Mutating a minibinder against a Micromonospora AMP-binding protein

The target is an AMP-binding protein from Micromonospora, and the sequence used here may be just one domain of it. The binder is a 64-residue miniprotein. All structures and outcomes described here come from computational prediction, and none has been measured in an experiment.

Target sequence: MHQHGIGVWTARRRLKSPDKVALVHGEGDTVTYRQLADAVDRVSAALRQLGVGRGDAVAYLGENSPEFLQVMFAAAQVGAVFVPVNTRLAPPEIGHVLADCGARVLIHDPDLAGAVAVVGPAARPPPRLVARAGGGARPGPAPRARA

Starting binder: GESIKFPDFNNVYFNPDMEEEEDEEDDKETLTFYAKDLDGKEYVMKLTFKDDQLKEITLEEVKQ

This is the structural model for those sequences.
């Protein structure tokens, strides 16, 4: 269990000030420390379910939003490397980044599903593709890795 | 409060074991994270809080 560094920061803030606003985004939408930490925990649980662990890479291809922070902190909780991918890259450039980092999982905005369906499988090894569903990443039907 | 702005990322890699630096002075806190790009250039991302609310995220290259 990872107990130090960035991976525990959100849990510490939830204990200290759970109902305090941690950030404001968009058109004045608020996120409290409880909401942030709970979302991070859900993402880290999903990553563990997908078999992501220490040293694996988690790529994030999405808008600059609270989900960026959620995935960053969740990756730290499971010991993974976090790789935010610039959404303005052309598909071949996205594929290069995924191949270079060896992304185990690619979390992406749902409106990019078509592009990542083409780019992701071409990477070696191909990442697990997870569409962002708002309020944190949710795994799609998992391959039966443990079967 | 004002919505935060995210910097443009240069496809940097954030190591999960990187130590963060907390600097609490009065009502301000800063978390500092280090990252690298594919060419080995180093970057610093800072999350700056005031009154416990995240106000700013910056990403800057450090090796010149």

The site spans helices, strands and loops of the target. Its helices supply the nonpolar W9, F68, L69, M72, F73 and A76, along with the basic R12 and R13. Its strands include A22 to H25 and V81 to P84, and nearby loops carry N64, S65, V85 and N86. The binder meets this surface with a long N-terminal loop and several strands. Each variant is made from the current lead, initially the starting binder, and is compared with it.

The first mutation, P7N, is predicted to diminish binding sharply. Binder P7 sits in the N-terminal loop and only grazes target N64, yet with asparagine there the complex has no reliable pose. So little contact cannot explain the loss. Proline restricts backbone rotation, so it may be holding the loop in shape.

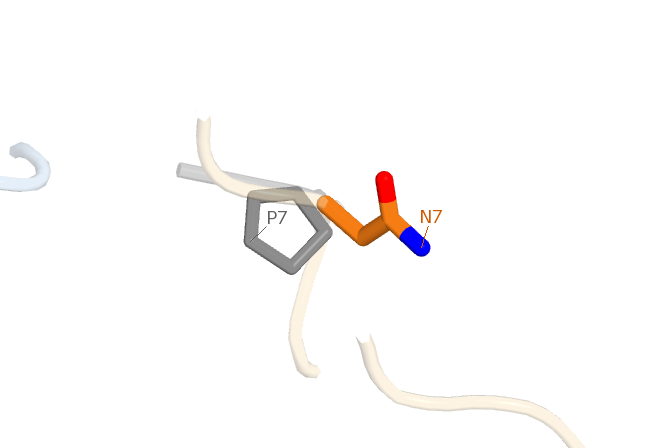
The P7N mutation, with no target residue near enough to draw; close-ups show the old side chain in gray, the new one in orange and target residues in blue. Each close-up shows one of several predicted models, with close polar atoms joined by dashes; the text counts only contacts that most of the models share.

F6S, one position earlier, is strongly disfavored by the calculation. The binder's phenylalanine rests against target N64, S65, F68 and L69, whereas the serine variant cannot be placed with confidence. A small polar side chain probably leaves this partly hydrophobic patch uncovered.

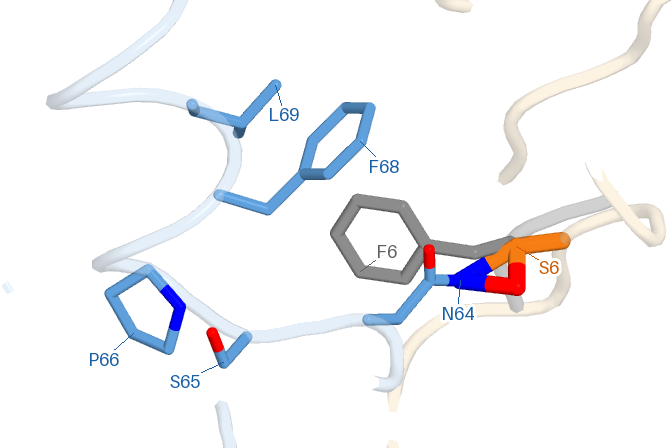
The F6S mutation beside target N64, S65, P66, F68 and L69.

With I4R, predicted binding drops steeply. Binder I4 forms a backbone hydrogen bond with target V24, and the arginine variant has no dependable pose. Arginine has the same backbone groups, so the reason is presumably indirect: branched isoleucine suits an extended chain, and a long, charged replacement may unsettle it.

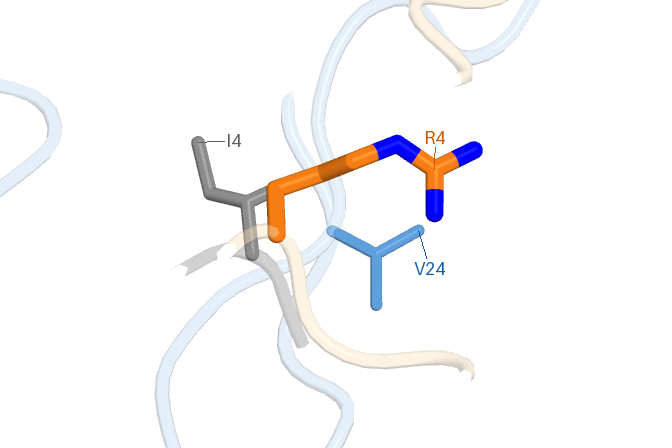
The I4R mutation beside target V24.

The calculation disfavors S3Y. Binder S3 lies against target H25 and hydrogen-bonds to the backbone of G26. Tyrosine touches both residues but loses that bond, and the neighboring backbone bond from binder I4 to target V24 also disappears. The ring seems to pull this end of the loop out of alignment.

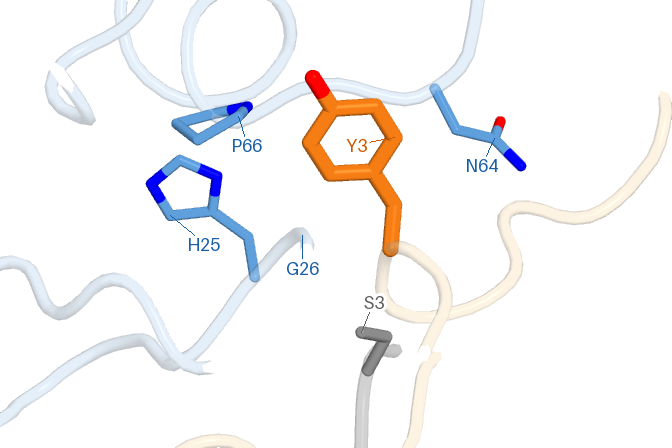
The S3Y mutation near target H25, G26, N64 and P66, with the old binder laid onto the new pose.

N11G leaves predicted binding about the same. Asparagine at this binder loop position leans on target V97, while glycine merely brushes P84. The side chain appears to contribute little here, and the current lead keeps N11.

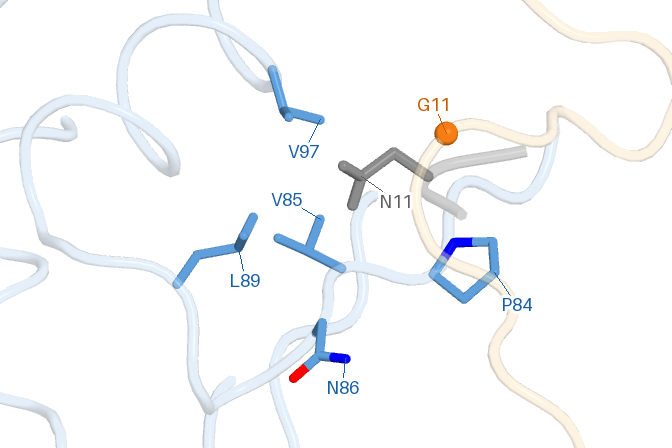
The N11G mutation among target P84, V85, N86, L89 and V97.

F14Y is predicted to diminish binding. Either ring at this binder loop position packs against target F82 and P84, and the backbone hydrogen bond to F82 persists, so the contacts do not explain the result. One possibility is that the added hydroxyl pays a price for entering nonpolar surroundings.

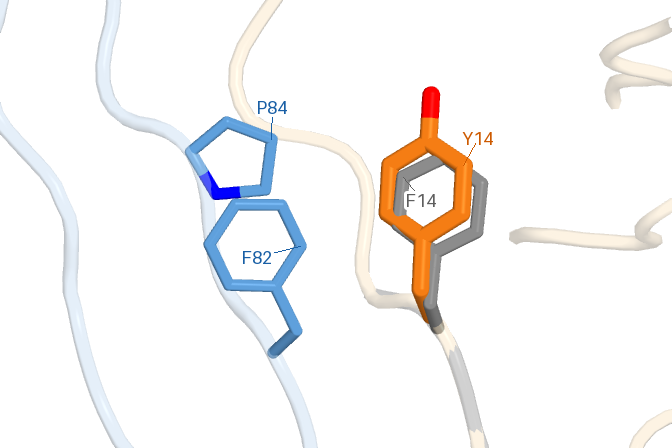
The F14Y mutation beside target F82 and P84.

Shortening an acidic side chain with E29D is disfavored by the calculation. Glutamate on the binder's second strand forms a salt bridge with target R13, but aspartate finds no lasting partner. Binder Y13 also loses contact with target V81. The charge is unchanged, which suggests that the missing methylene is needed to reach the arginine.

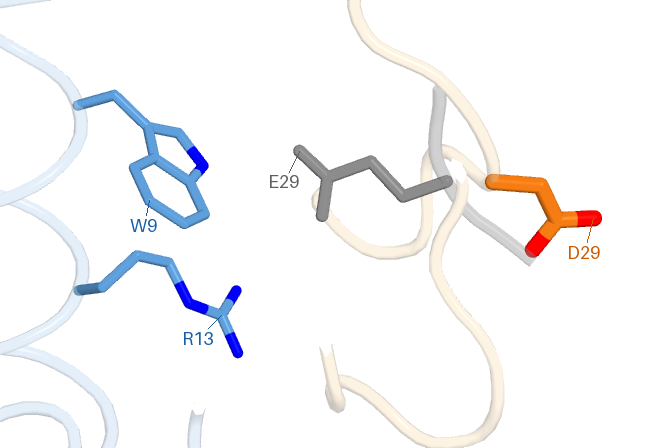
The E29D mutation near target W9 and R13.

For L54F, on the binder's fourth strand, the prediction is diminished binding. Leucine touches target L23 and makes a backbone hydrogen bond with A22. Phenylalanine keeps both and also reaches W9, but binder S3 loses its hold on target H25 and G26. The larger ring may shift the binder enough to cost more than it gains.

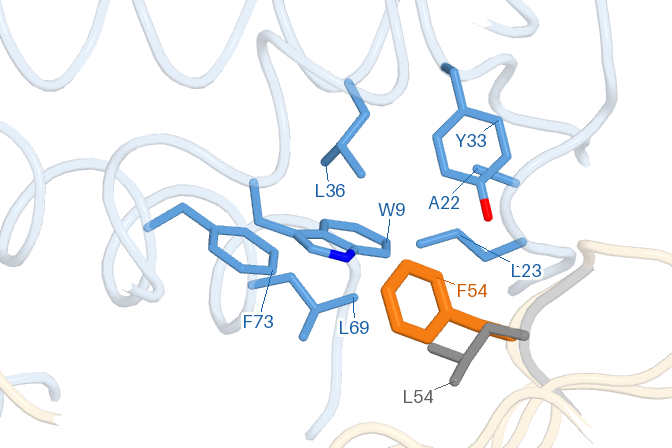
The L54F mutation amid target W9, A22, L23, Y33, L69 and F73.

P7L is heavily disfavored by the calculation. Where the binder's proline skims target N64, leucine leaves the complex without a trustworthy pose. A nonpolar replacement fares as poorly as asparagine, which points toward proline's backbone geometry as the useful feature.

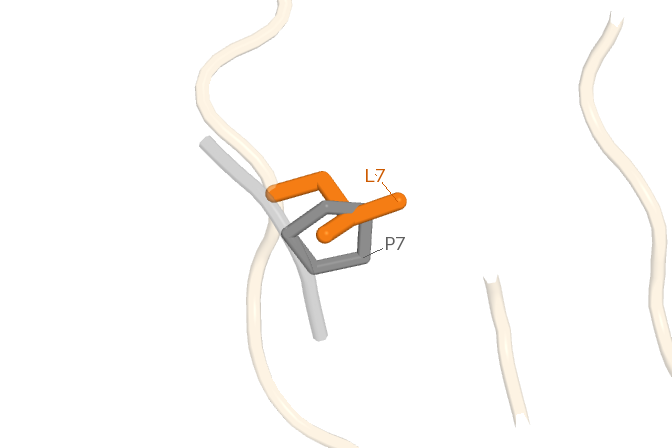
The P7L mutation, with no target residue close enough to appear.

Introducing a charge with F14R is predicted to diminish binding. Arginine retains the backbone bond and packing with target F82 but gives up P84, and binder L54 separates from target L23. Taken with the tyrosine result, this suggests that the spot prefers a wholly nonpolar ring.

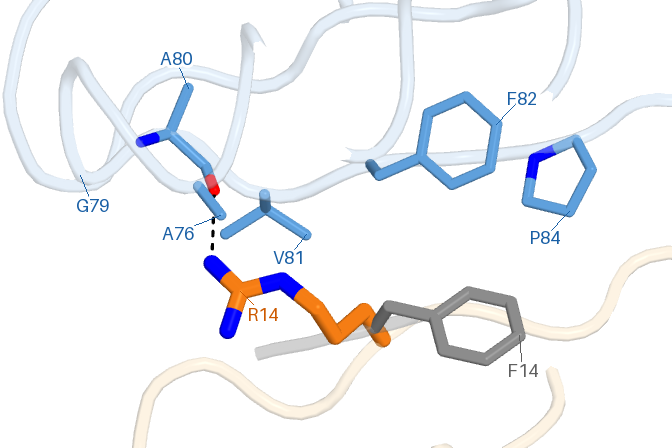
The F14R mutation near target A76, G79, A80, V81, F82 and P84.

The calculation also disfavors F6Q. Glutamine in the binder still meets target N64 and F68 and adds a hydrogen bond to the backbone of S65, but it lacks phenylalanine's contact with L69. The penalty is smaller than for serine, consistent with a longer side chain covering some of the patch without matching the ring.

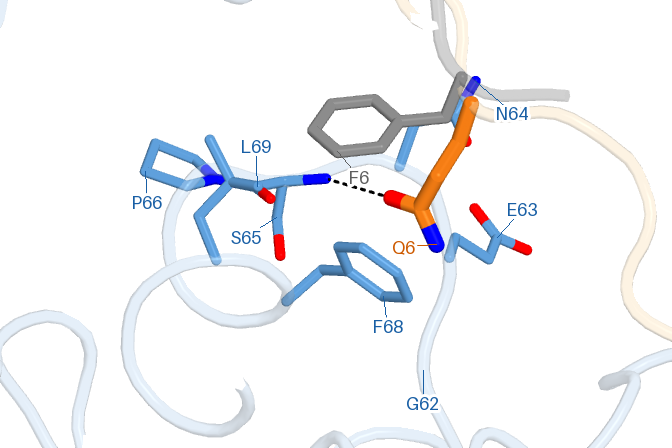
The F6Q mutation beside target N64, S65, P66, F68 and L69.

P7S brings a large predicted loss of binding. Serine, like the binder's proline, scarcely meets target N64, while binder S3 slips away from target H25. A change several residues along the chain fits the idea that proline organizes the loop.

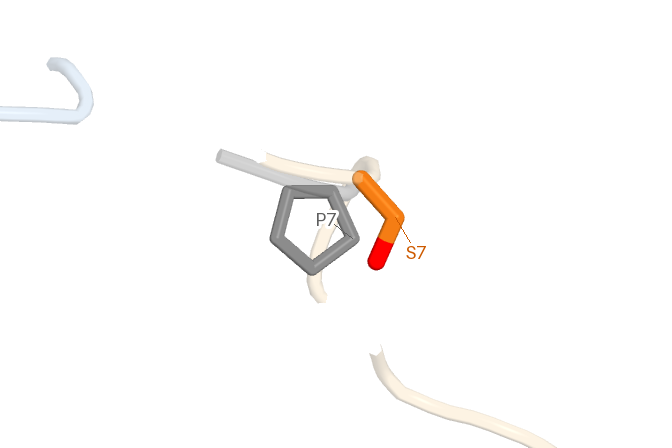
The P7S mutation, with no target residue within drawing range.

Glutamine at the same position, P7Q, is disfavored by the calculation. A glancing contact with target N64 becomes a hydrogen bond through the binder's backbone, but binder F6 loses target L69. The new bond may explain why glutamine costs less than the other replacements, though it does not seem to make up for proline's rigidity.

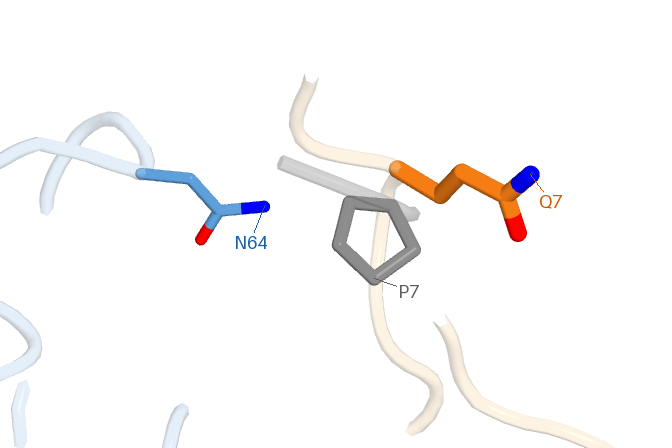
The P7Q mutation beside target N64.

N10Y is predicted to boost binding. Asparagine at this binder loop position has no persistent target contact, whereas tyrosine lies against target V85 and N86. Elsewhere, binder E29 gains a salt bridge with target R12 and binder L47 reaches target F73. Binder F6, F33 and Q53 lose target F68, I6 and V21, respectively. The broad ring probably helps by covering unused surface, although the rearrangement may contribute. This variant becomes the current lead.

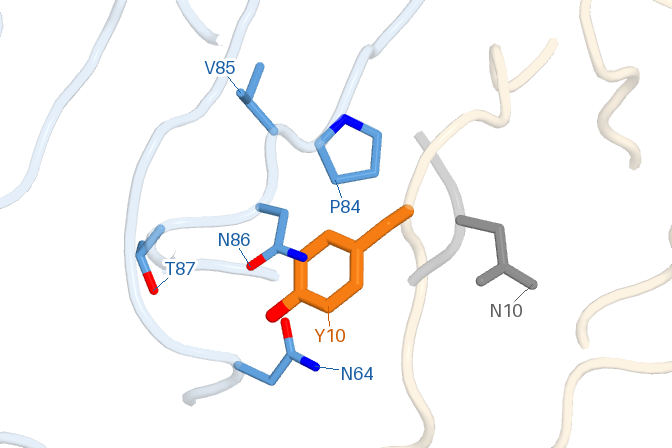
The N10Y mutation near target N64, P84, V85, N86 and T87.

On that background, E20F is predicted to diminish binding. Glutamate on the binder's first strand forms a salt bridge with target R12, packs against W9 and makes a backbone bond with H2. Phenylalanine trades these for target H4, G5 and I6, and binder E29 loses target W9 too. Gains elsewhere, including a salt bridge from binder D17 to target R54, apparently do not compensate. An acid seems the better match beside R12.

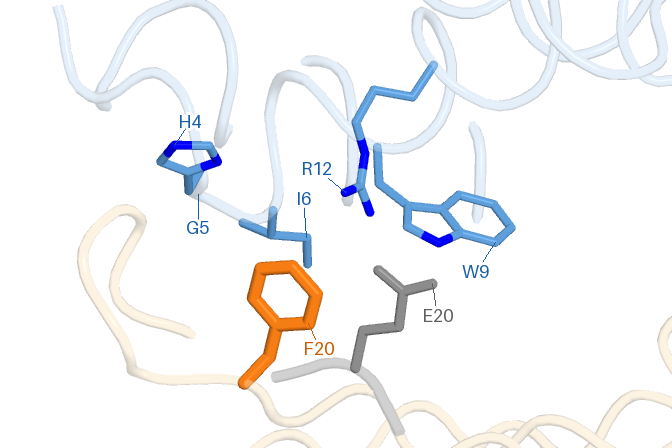
The E20F mutation near target H4, G5, I6, W9 and R12, with the old binder superposed on the new pose.

The calculation is essentially indifferent to Q53V. Both side chains on the binder's fourth strand only skirt target V21, A22, L23 and Y33, so there seems to be little to gain or lose. The current lead retains Q53.

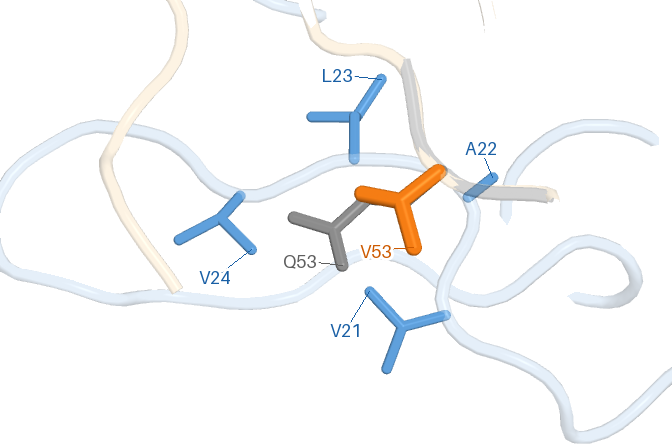
The Q53V mutation beside target V21, A22, L23 and V24.

M18F is favored by the calculation. Methionine in the binder's loop touches target I6, while phenylalanine settles against W9, F73 and A76. A rigid aromatic ring plausibly suits this hydrophobic cluster better than a flexible chain. Binder F9 gains contact with target N64, binder N11 bonds to the backbone of target N86, and binder D17 regains its salt bridge with target R54. Binder P16, E29 and I57 lose target A76, R12 and L69, respectively. The mutation is carried forward.

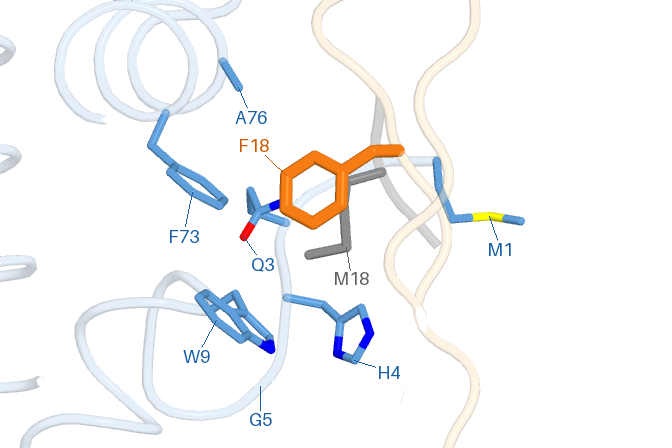
The M18F mutation near target M1, Q3, H4, G5, W9, F73 and A76.

The best design overall combines N10Y and M18F. Its modeled interface is confident, and its predicted binding is far better than that of the starting binder.

Final binder: GESIKFPDFYNVYFNPDFEEEEDEEDDKETLTFYAKDLDGKEYVMKLTFKDDQLKEITLEEVKQ

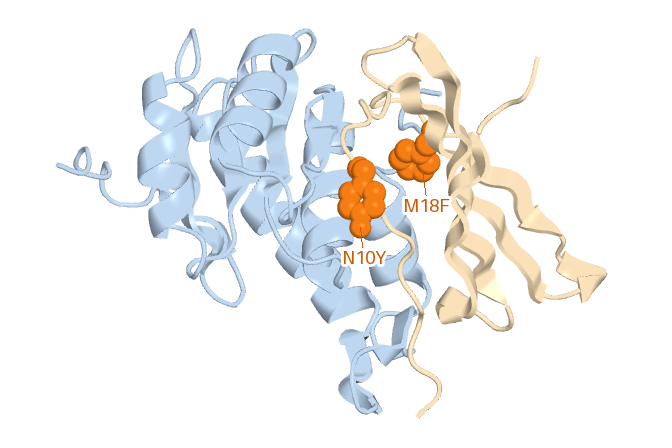
The whole final complex, with the target in pale blue, the binder in pale orange and the side chains that differ from the start as orange spheres.

Against this target, the predictions favor aromatic side chains at selected positions of the binder's long loop: F6 by target L69, Y10 by N86, F14 on F82 and P84, and F18 against W9, F73 and A76. They also favor keeping that loop's apparent supports, namely a small hydrogen-bonding S3, a branched I4 and a rigid P7. Binder E20 and E29 supply acids long enough to reach target R12 and R13, and leucine suits position 54 beside target L23. Binder L31, F33, M45, L47 and F49 add hydrophobic contacts with target W9, M72 or F73 in the model, though they are untested, while positions 11 and 53 tolerate the mutations tried.

The changes to avoid, according to the calculation, are replacing binder P7, putting polar or charged groups at 4, 6 or 14, and shortening the acid at 29. Extra aromatic bulk is likewise disfavored at 3, 20 and 54, where it comes at the expense of existing hydrogen bonds or salt bridges.